User: My target is the bacterial UPF0235 protein C3F10_08020, and my binder is an antibody Fv. What site does it recognize?

Target: MARLSVRVTPRASRDSVEGFDADGTLRVRVTAAPADGAANAAVTKLLARTLDLPGRDIVLVSGATARQKVFEIPVELAEARTRVDAHRNR

Starting Fv: VH: QVQLVQSGAEVKKPGASVKVSCKGSGYTFTDYQIHWVRQAPGQRLEWIGEIQPQTGMTKYNQKFKGRVTLTVDISASTAYMELSSLRSEDTAVYYCARYFRGRGRSGLDIWGQGTLVTVSS VL: DVVMTQSPLSLPVTPGEPASISCRSSQSVQTSTGNNYLNWYLQKPGQSPQLLIYGASIRFSGVPDRFSGSGSGTDFTLKISRVEAEDVGVYYCMQNLHDEPTFGQGTKVEIK

This is the structural model for those sequences.
């Protein structure tokens, strides 16, 4: 298990993964509004698609109401970075 | 040592509700999801839903739309399944099971003993 | 929903002989990185299900090595090299890649 830091831009024009910052934070955009957990669900779905994992295996552990979130994922961060890079190059 | 212990058998009338408990012991309760699965007499296993204890996040089988509610009490290390508007077709053994995940692999590794719910008029 | 289809549904066996159970999914349960989200469970008479195999081929802790799983994508097999009396029960495959986990119909293994 690894902890993935994510920074979320809600109410974007489309769902997308923008890549990692220098500090290791993954930047993502979602169309969902930040209310009622919609952004959390949208980010989880986006990560599942990007990381090629079942959505139930990606667990929000911090930042439920914040733009800065932490997810627990069943792959190491080096592998997550590889999958993000592969996803972005498609 | 790791176990899930469920509440006892229930007999209900159509239209009533039932709430089944599932107490975990021997492990860190918040580290694992709890899934609920039922089995009507002579039938296959059927997934009902899942809950993440840390967040309270749930997913449900669409078949049960609006009739099932999953909750947890972290301080008691206990998960609950409530099924409302009971029908005779809901007569089944209801199981809770612990869900492990890691490195592209997952499964239901610990199961409760099952709770028979009988719905009859 | 991903439909899981098992074959056969009933499997009478003589003790000491092999058994083989097929499971086919209507959609791939394998990720692009090669991981198969396919489990096998045994439900012995009057008992809760127990995990036998996960990741299509990995035996769960304490499961005897006469049980083996194989396959990928949409086609999977559980084999029992020498069936013992304690192996009787209903075997289920399950996928947990997709949003709603789904089980096969079950294969009842019994001594003839």
């Amino acid at each position: 298990m690894a902890r993935l830091s994510v920074r979320v831009t809600p109410r974007a024009s489309r769902d997308s993964v923008e890549g990692f910052d220098a500090d290791g934070t993954l930047r993502v955009r979602v169309t969902a509004a930040p209310a009622d957990g919609a952004a959390n669900a949208a980010v989880t779905k986006l990560l599942a698609r990007t990381l090629d994992l079942p959505g139930r295996d990606i667990v929000l552990v911090s930042g439920a109401t914040a733009r800065q979130k932490v997810f627990e994922i069943p792959v190491e961060l080096a592998e997550a970075r590889t999958r993000v890079d592969a996803h972005r190059n498609r | 040592q790791v176990q899930l212990v469920q509440s006892g058998a229930e007999v209900k009338k159509p239209g009533a509700s039932v709430k089944v408990s599932c107490k975990g012991s021997g492990y860190t309760f918040t580290d694992y999801q709890i899934h609920w699965v039922r089995q009507a007499p002579g039938q296959r296993l059927e997934w009902i839903g899942e809950i993440q204890p840390q967040t309270g996040m749930t997913k449900y089988n669409q078949k049960f739309k609006g009739r099932v509610t999953l909750t947890v009490d972290i301080s008691a290390s206990t998960a609950y399944m409530e099924l409302s508007s009971l029908r005779s077709e809901d007569t089944a053994v209801y199981y809770c099971a612990r869900y492990f995940r890691g490195r592209g692999r997952s499964g239901l590794d610990i199961w409760g003993q099952g709770t028979l719910v009988t719905v009859s008029s | 929903d991903v439909v899981m289809t098992q074959s056969p549904l009933s499997l009478p066996v003589t003790p000491g002989e092999p058994a083989s159970i097929s499971c086919r999914s209507s959609q791939s349960v394998q990720t692009s990185t090669g991981n198969n989200y396919l489990n096998w469970y045994l439900q012995k008479p009057g008992q809760s299900p127990q995990l036998l195999i996960y990741g299509a081929s990995i035996r769960f802790s304490g499961v005897p090595d006469r049980f083996s799983g194989s396959g990928s994508g949409t086609d999977f097999t559980l084999k029992i090299s020498r069936v013992e009396a304690e192996d009787v029960g209903v075997y289920y495959c399950m996928q947990n890649l997709h949003d709603e986990p789904t089980f096969g119909q079950g294969t009842k293994v019994e001594i003839k």

Reply: The modelled site centres on target R56 and D57, flanked by D52, P54 and V59, with E72 and P74 nearby. All structures and binding effects here are computed, not measured. Numbering runs sequentially along each chain.

User: What does the mutation heavy-chain Q33L do?

Reply: Q33 hydrogen-bonds to the backbone of target R56. The variant underperforms in silico, so the starting design remains the template, the best so far. Leucine only grazes target R56 and V59, probably leaving the lost bond uncompensated here.

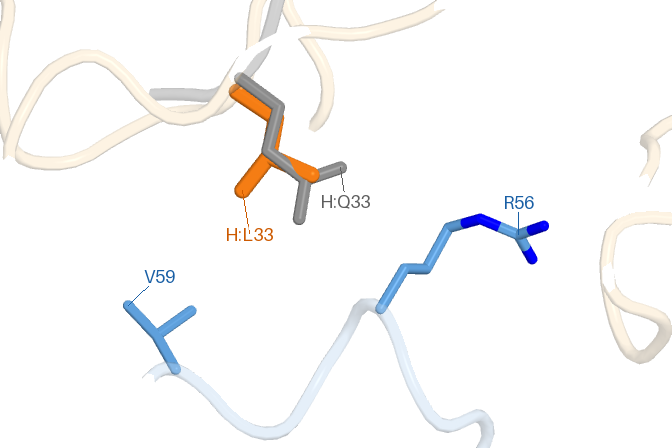
Heavy-chain Q33L beside target R56 and V59, with the old side chain gray, the new orange and the target blue. Here and below, any dashes link polar atoms that lie close in one sampled model; the description keeps to bonds found in a majority of the models.

User: And heavy-chain R101K with light-chain Y37R and N96Y?

Reply: R101 salt-bridges target E72, Y37 rests on target P54, and N96's backbone bonds to target R56. Predicted binding is far weaker. No reliable pose emerges, so contacts cannot explain why.

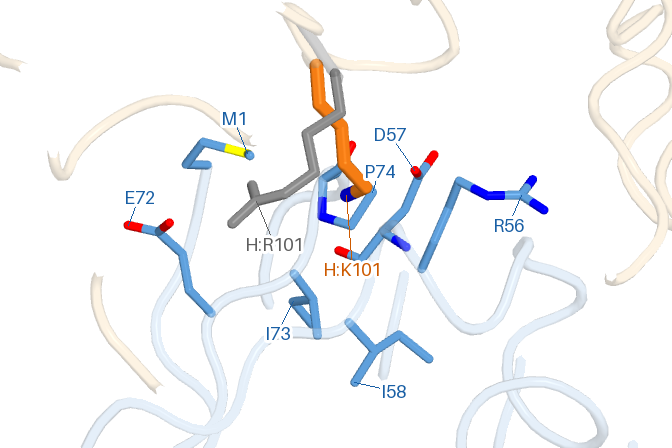
Heavy-chain R101K overlaid on the earlier pose, near target D57 and E72.

User: What about heavy-chain Y99D with light-chain L97H and E100K?

Reply: Y99 touches target R56 and hydrogen-bonds to target D57, L97 meets target P54, and E100 brushes R56. This step underperforms badly in silico. Its pose is uncertain, though aspartate beside D57 might be repelled.

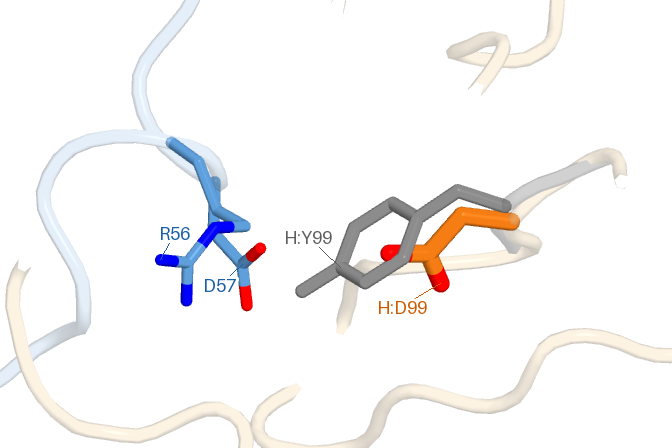
Heavy-chain Y99D overlaid on the earlier pose, near target R56 and D57.

User: Heavy-chain D31E, Q54M and T55V?

Reply: D31 has no lasting contact, while Q54 and T55 skim the target's V59–V61 strand. Predicted binding is essentially unchanged, and the template stays. The replacements remain similarly peripheral, which may be why.

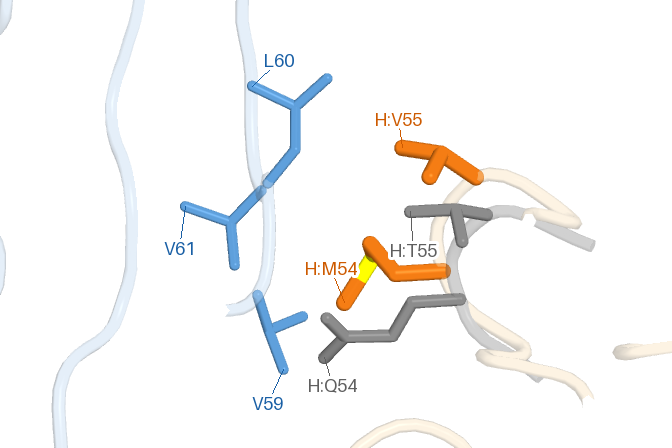
Heavy-chain Q54M and T55V by target V59, L60 and V61.

User: How do heavy-chain Q33L, Y99H and G102L fare together?

Reply: Q33 and Y99 bond to target R56 and D57 respectively, and G102 grazes target P74. The combination outperforms in silico and becomes the template. L33 and H99 lie against R56, H99 keeps the D57 bond, and heavy-chain Q52, T55 and M57 gain contacts with target L60 or A41. Since Q33L alone underperforms, its effect seems to depend on its partners.

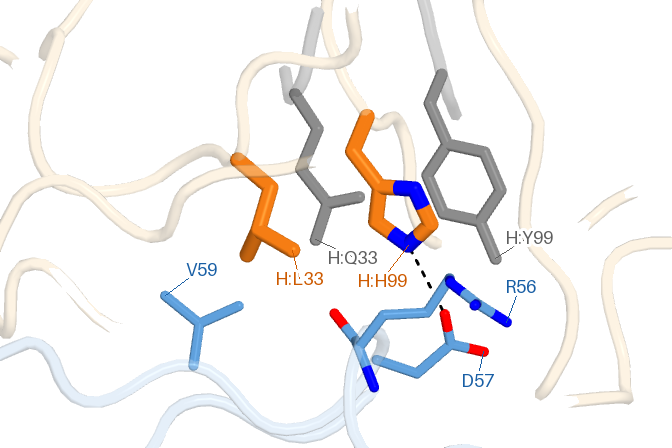
Heavy-chain Y99H and Q33L around target R56, D57 and V59.

User: Light-chain P101V?

Reply: The proline sits against target R56. Valine is predicted to stabilize the complex and is carried forward. It scarcely reaches R56, and heavy-chain K59 now brings a like charge near that arginine, so the contacts do not readily explain the gain.

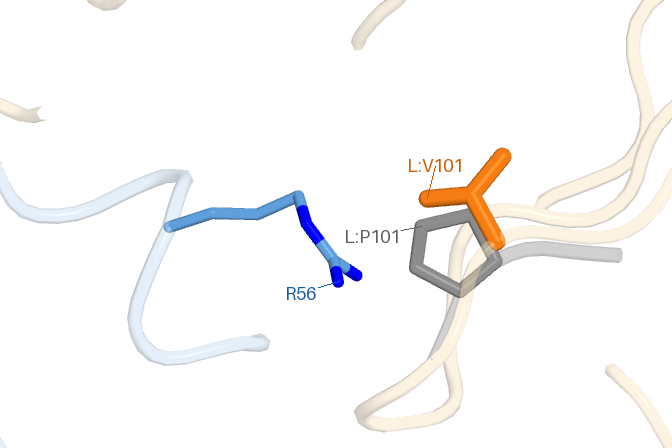
Light-chain P101V beside target R56.

User: What of heavy-chain Q54R with light-chain S32N and F60Y?

Reply: Q54 now bonds to target V61's backbone, S32 bonds to target D52, and F60 lacks steady contact. This step roughly ties the template in silico and is not kept. R54 retains the V61 bond and N32 a backbone bond to D52, suggesting equivalent interactions.

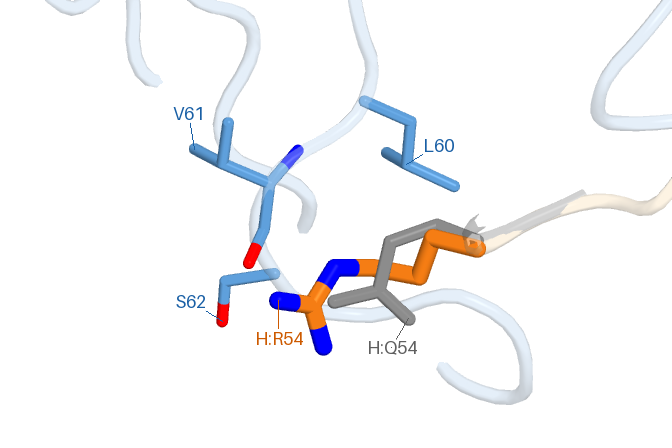
Heavy-chain Q54R along target L60, V61 and S62.

User: Heavy-chain Q52V with light-chain S32E and N96Y?

Reply: Q52 bonds to the backbone of target I58 and L60, S32 to target D52, and N96 to target R56. Predicted binding is much weaker. Valine cannot make glutamine's bonds, and E32, despite bridging to target R90, puts an acid near D52. Either could contribute, as could the bulk of Y96.

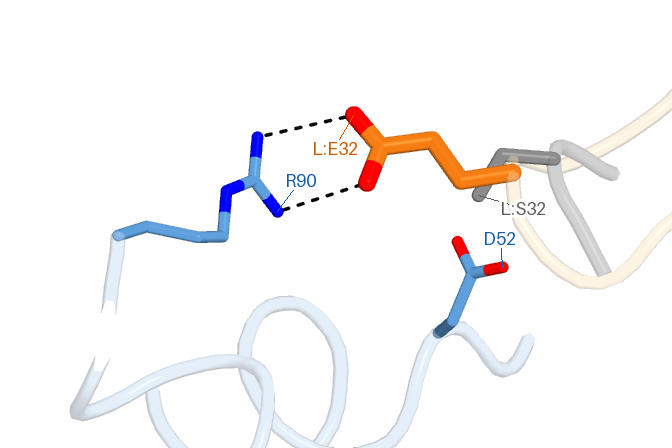
Light-chain S32E with target D52 and R90.

User: And heavy-chain G104F with light-chain S32R and Y37V?

Reply: G104 shares a backbone hydrogen bond with target P74, while S32 and Y37 meet target D52 and P54. The set is predicted to destabilize the complex greatly. F104 trades that bond for packing against target V75 and R83. R32 salt-bridges D52 but approaches target R90, so repulsion or the lost bond may outweigh the gains.

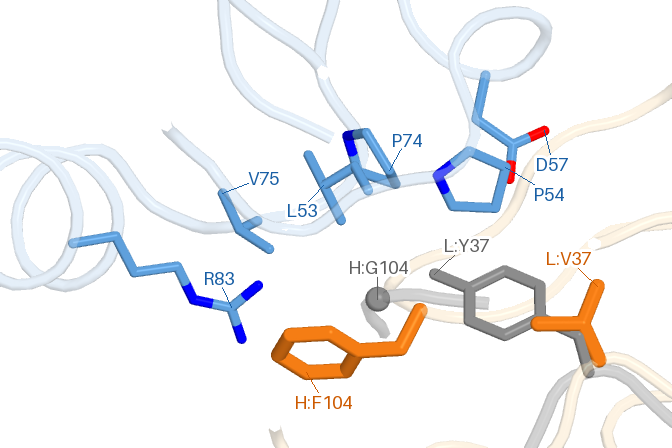
Heavy-chain G104F and light-chain Y37V with target P54, P74, V75 and R83.

User: Heavy-chain R101Y and R103F with light-chain Y37H?

Reply: R101 pairs with target E72, R103 brushes target P74, and Y37 covers target P54. In silico, the variant underperforms by a wide margin. Packing largely survives, but Y101 cannot form the salt bridge, a plausible cause that this step does not isolate.

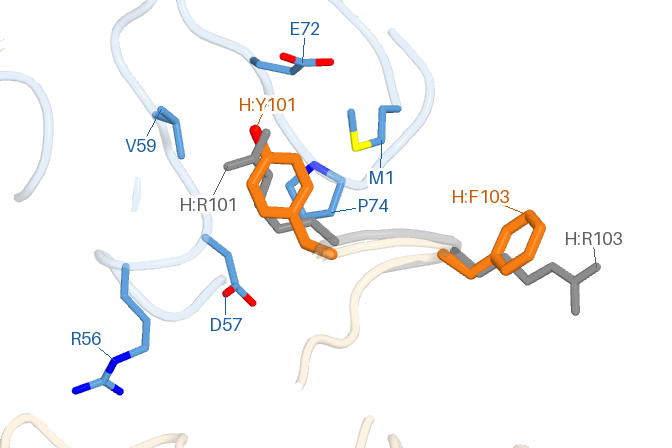
Heavy-chain R101Y and R103F near target M1, V59, E72 and P74.

User: What about heavy-chain L33R and R103P with light-chain S32N?

Reply: L33 contacts target R56 and V59, R103 skims target P74, and S32 bonds to target D52. Predicted binding is weaker. P103 settles onto P74 and N32 onto D52. R33 bonds to R56's backbone, but adjacent positive charges may be costly.

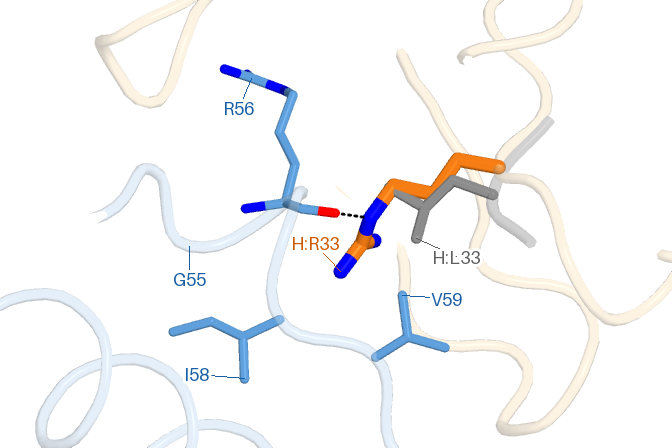
Heavy-chain L33R beside target R56 and V59.

User: And heavy-chain T55V and R103P with light-chain S32N?

Reply: T55 touches target N40 and L60, and the other two start as before. Predicted binding is stronger, making this the template. V55 rests on L60, P103 on target P74 and N32 on target D52, while heavy-chain R101 gains a bond to target E72's backbone. Nonpolar packing may help, and the comparison casts suspicion on L33R in the previous step, though no mutation is isolated.

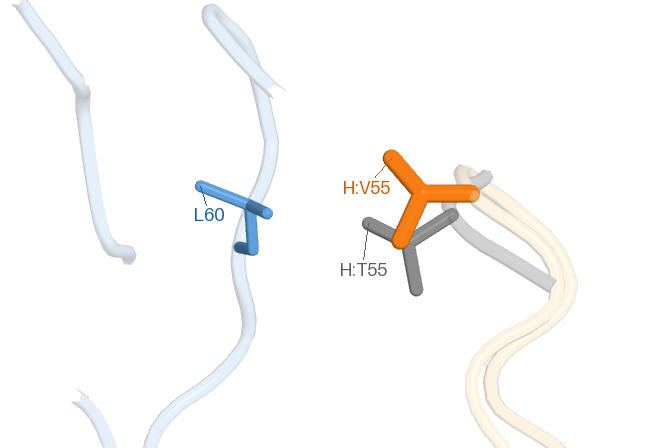
Heavy-chain T55V at target L60, with the old binder overlaid on the new pose.

User: Heavy-chain L33E, Q52E and L102R?

Reply: L33 and Q52 lie against target R56 and V59, and L102 grazes target P74. This step is predicted to destabilize the complex severely. E33 hardly reaches R56, and heavy-chain H99 and R101 lose hydrogen bonds to target D57 and E72. Partly burying unpaired charges is a possible cause.

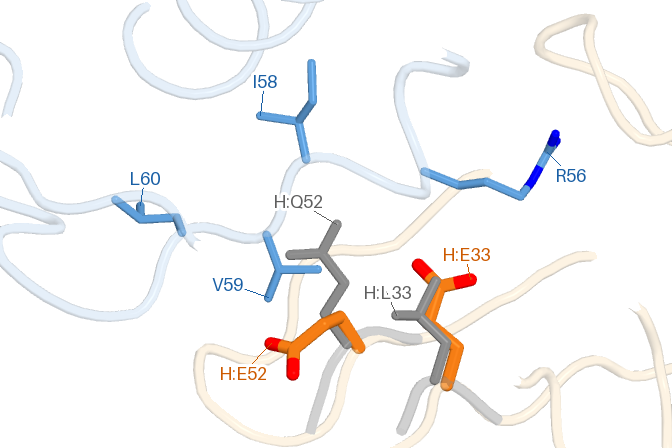
Heavy-chain Q52E and L33E near target R56 and V59.

User: Light-chain V101Y?

Reply: Valine makes only glancing contact with target R56. With tyrosine, predicted binding is far weaker. The ring presses on R56, which loses its bond to light-chain N96's backbone. Given that valine also outperforms proline, R56 seems to need room here.

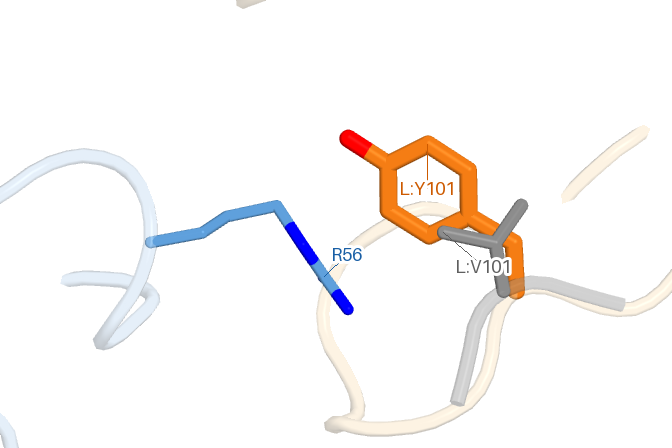
Light-chain V101Y beside target R56.

User: Light-chain I58N?

Reply: I58 has no persistent target contact. Predicted binding holds about level, and the template stays. Asparagine finds no partner either, presumably being too distant.

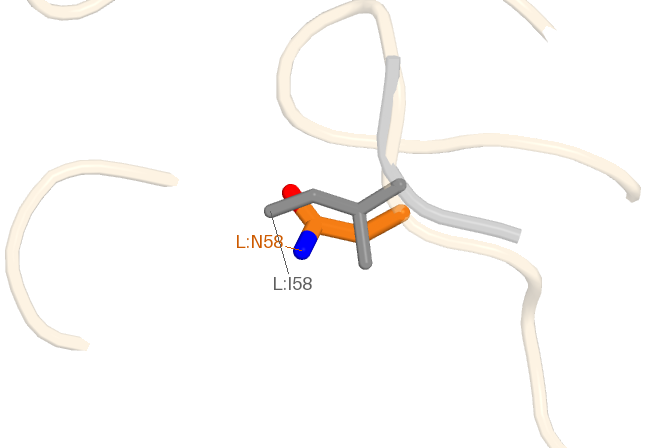
Light-chain I58N, with no target residue close enough to draw.

User: Light-chain T31Y?

Reply: T31 rests against target D52. The mutation underperforms sharply in silico. Tyrosine bonds to target D52 and L53, but light-chain N32 loses its backbone bond to D52, and heavy-chain H99 and R101 lose hydrogen bonds to target D57 and E72. The larger ring may shift the whole binder.

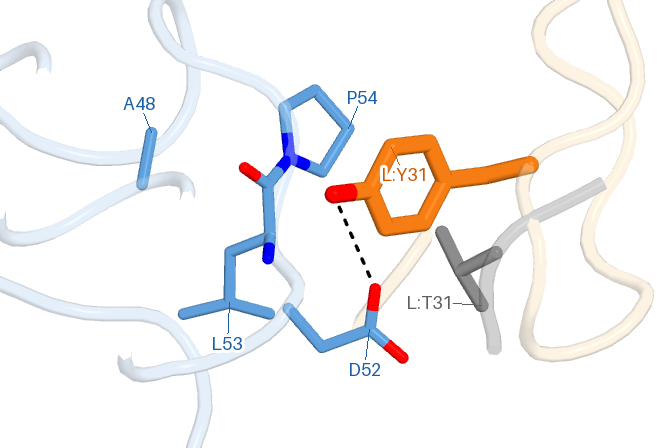
Light-chain T31Y among target D52, L53 and P54.

User: Which design is best overall?

Reply: The one carrying heavy-chain Q33L, T55V, Y99H, G102L and R103P with light-chain S32N and P101V. Its predicted binding is far stronger than the starting design's, and its interface is confidently modelled.

Final Fv: VH: QVQLVQSGAEVKKPGASVKVSCKGSGYTFTDYLIHWVRQAPGQRLEWIGEIQPQVGMTKYNQKFKGRVTLTVDISASTAYMELSSLRSEDTAVYYCARHFRLPGRSGLDIWGQGTLVTVSS VL: DVVMTQSPLSLPVTPGEPASISCRSSQSVQTNTGNNYLNWYLQKPGQSPQLLIYGASIRFSGVPDRFSGSGSGTDFTLKISRVEAEDVGVYYCMQNLHDEVTFGQGTKVEIK

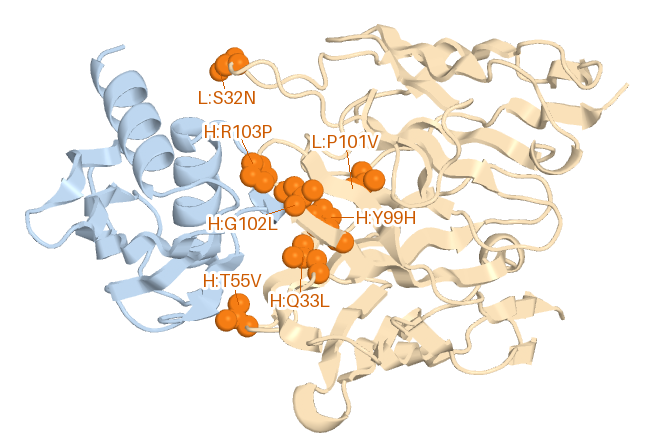
The final complex, with the target pale blue, the binder pale orange and mutated side chains as orange spheres.

User: What does this target want from a binder?

Reply: The predictions favor enclosing target R56 with an acid at heavy-chain 50, packing from heavy-chain L33 and H99, and backbone bonds from light-chain N96, H98 and D99. Target D57 suits a hydrogen-bonding ring at heavy-chain 99, and target E72 an arginine at heavy-chain 101.

Around that core, they favor heavy-chain Q52 on target V59, compact nonpolar heavy-chain V55 and P103 on target L60 and P74, and small, neutral polar residues at light-chain 31–33 beside target D52.

They disfavor bulky tyrosine at light-chain 31 or 101, even when it adds contacts. Less certainly, because those mutations come in groups, they disfavor charges at heavy-chain 33 or light-chain 32, and replacing heavy-chain Q52 or R101.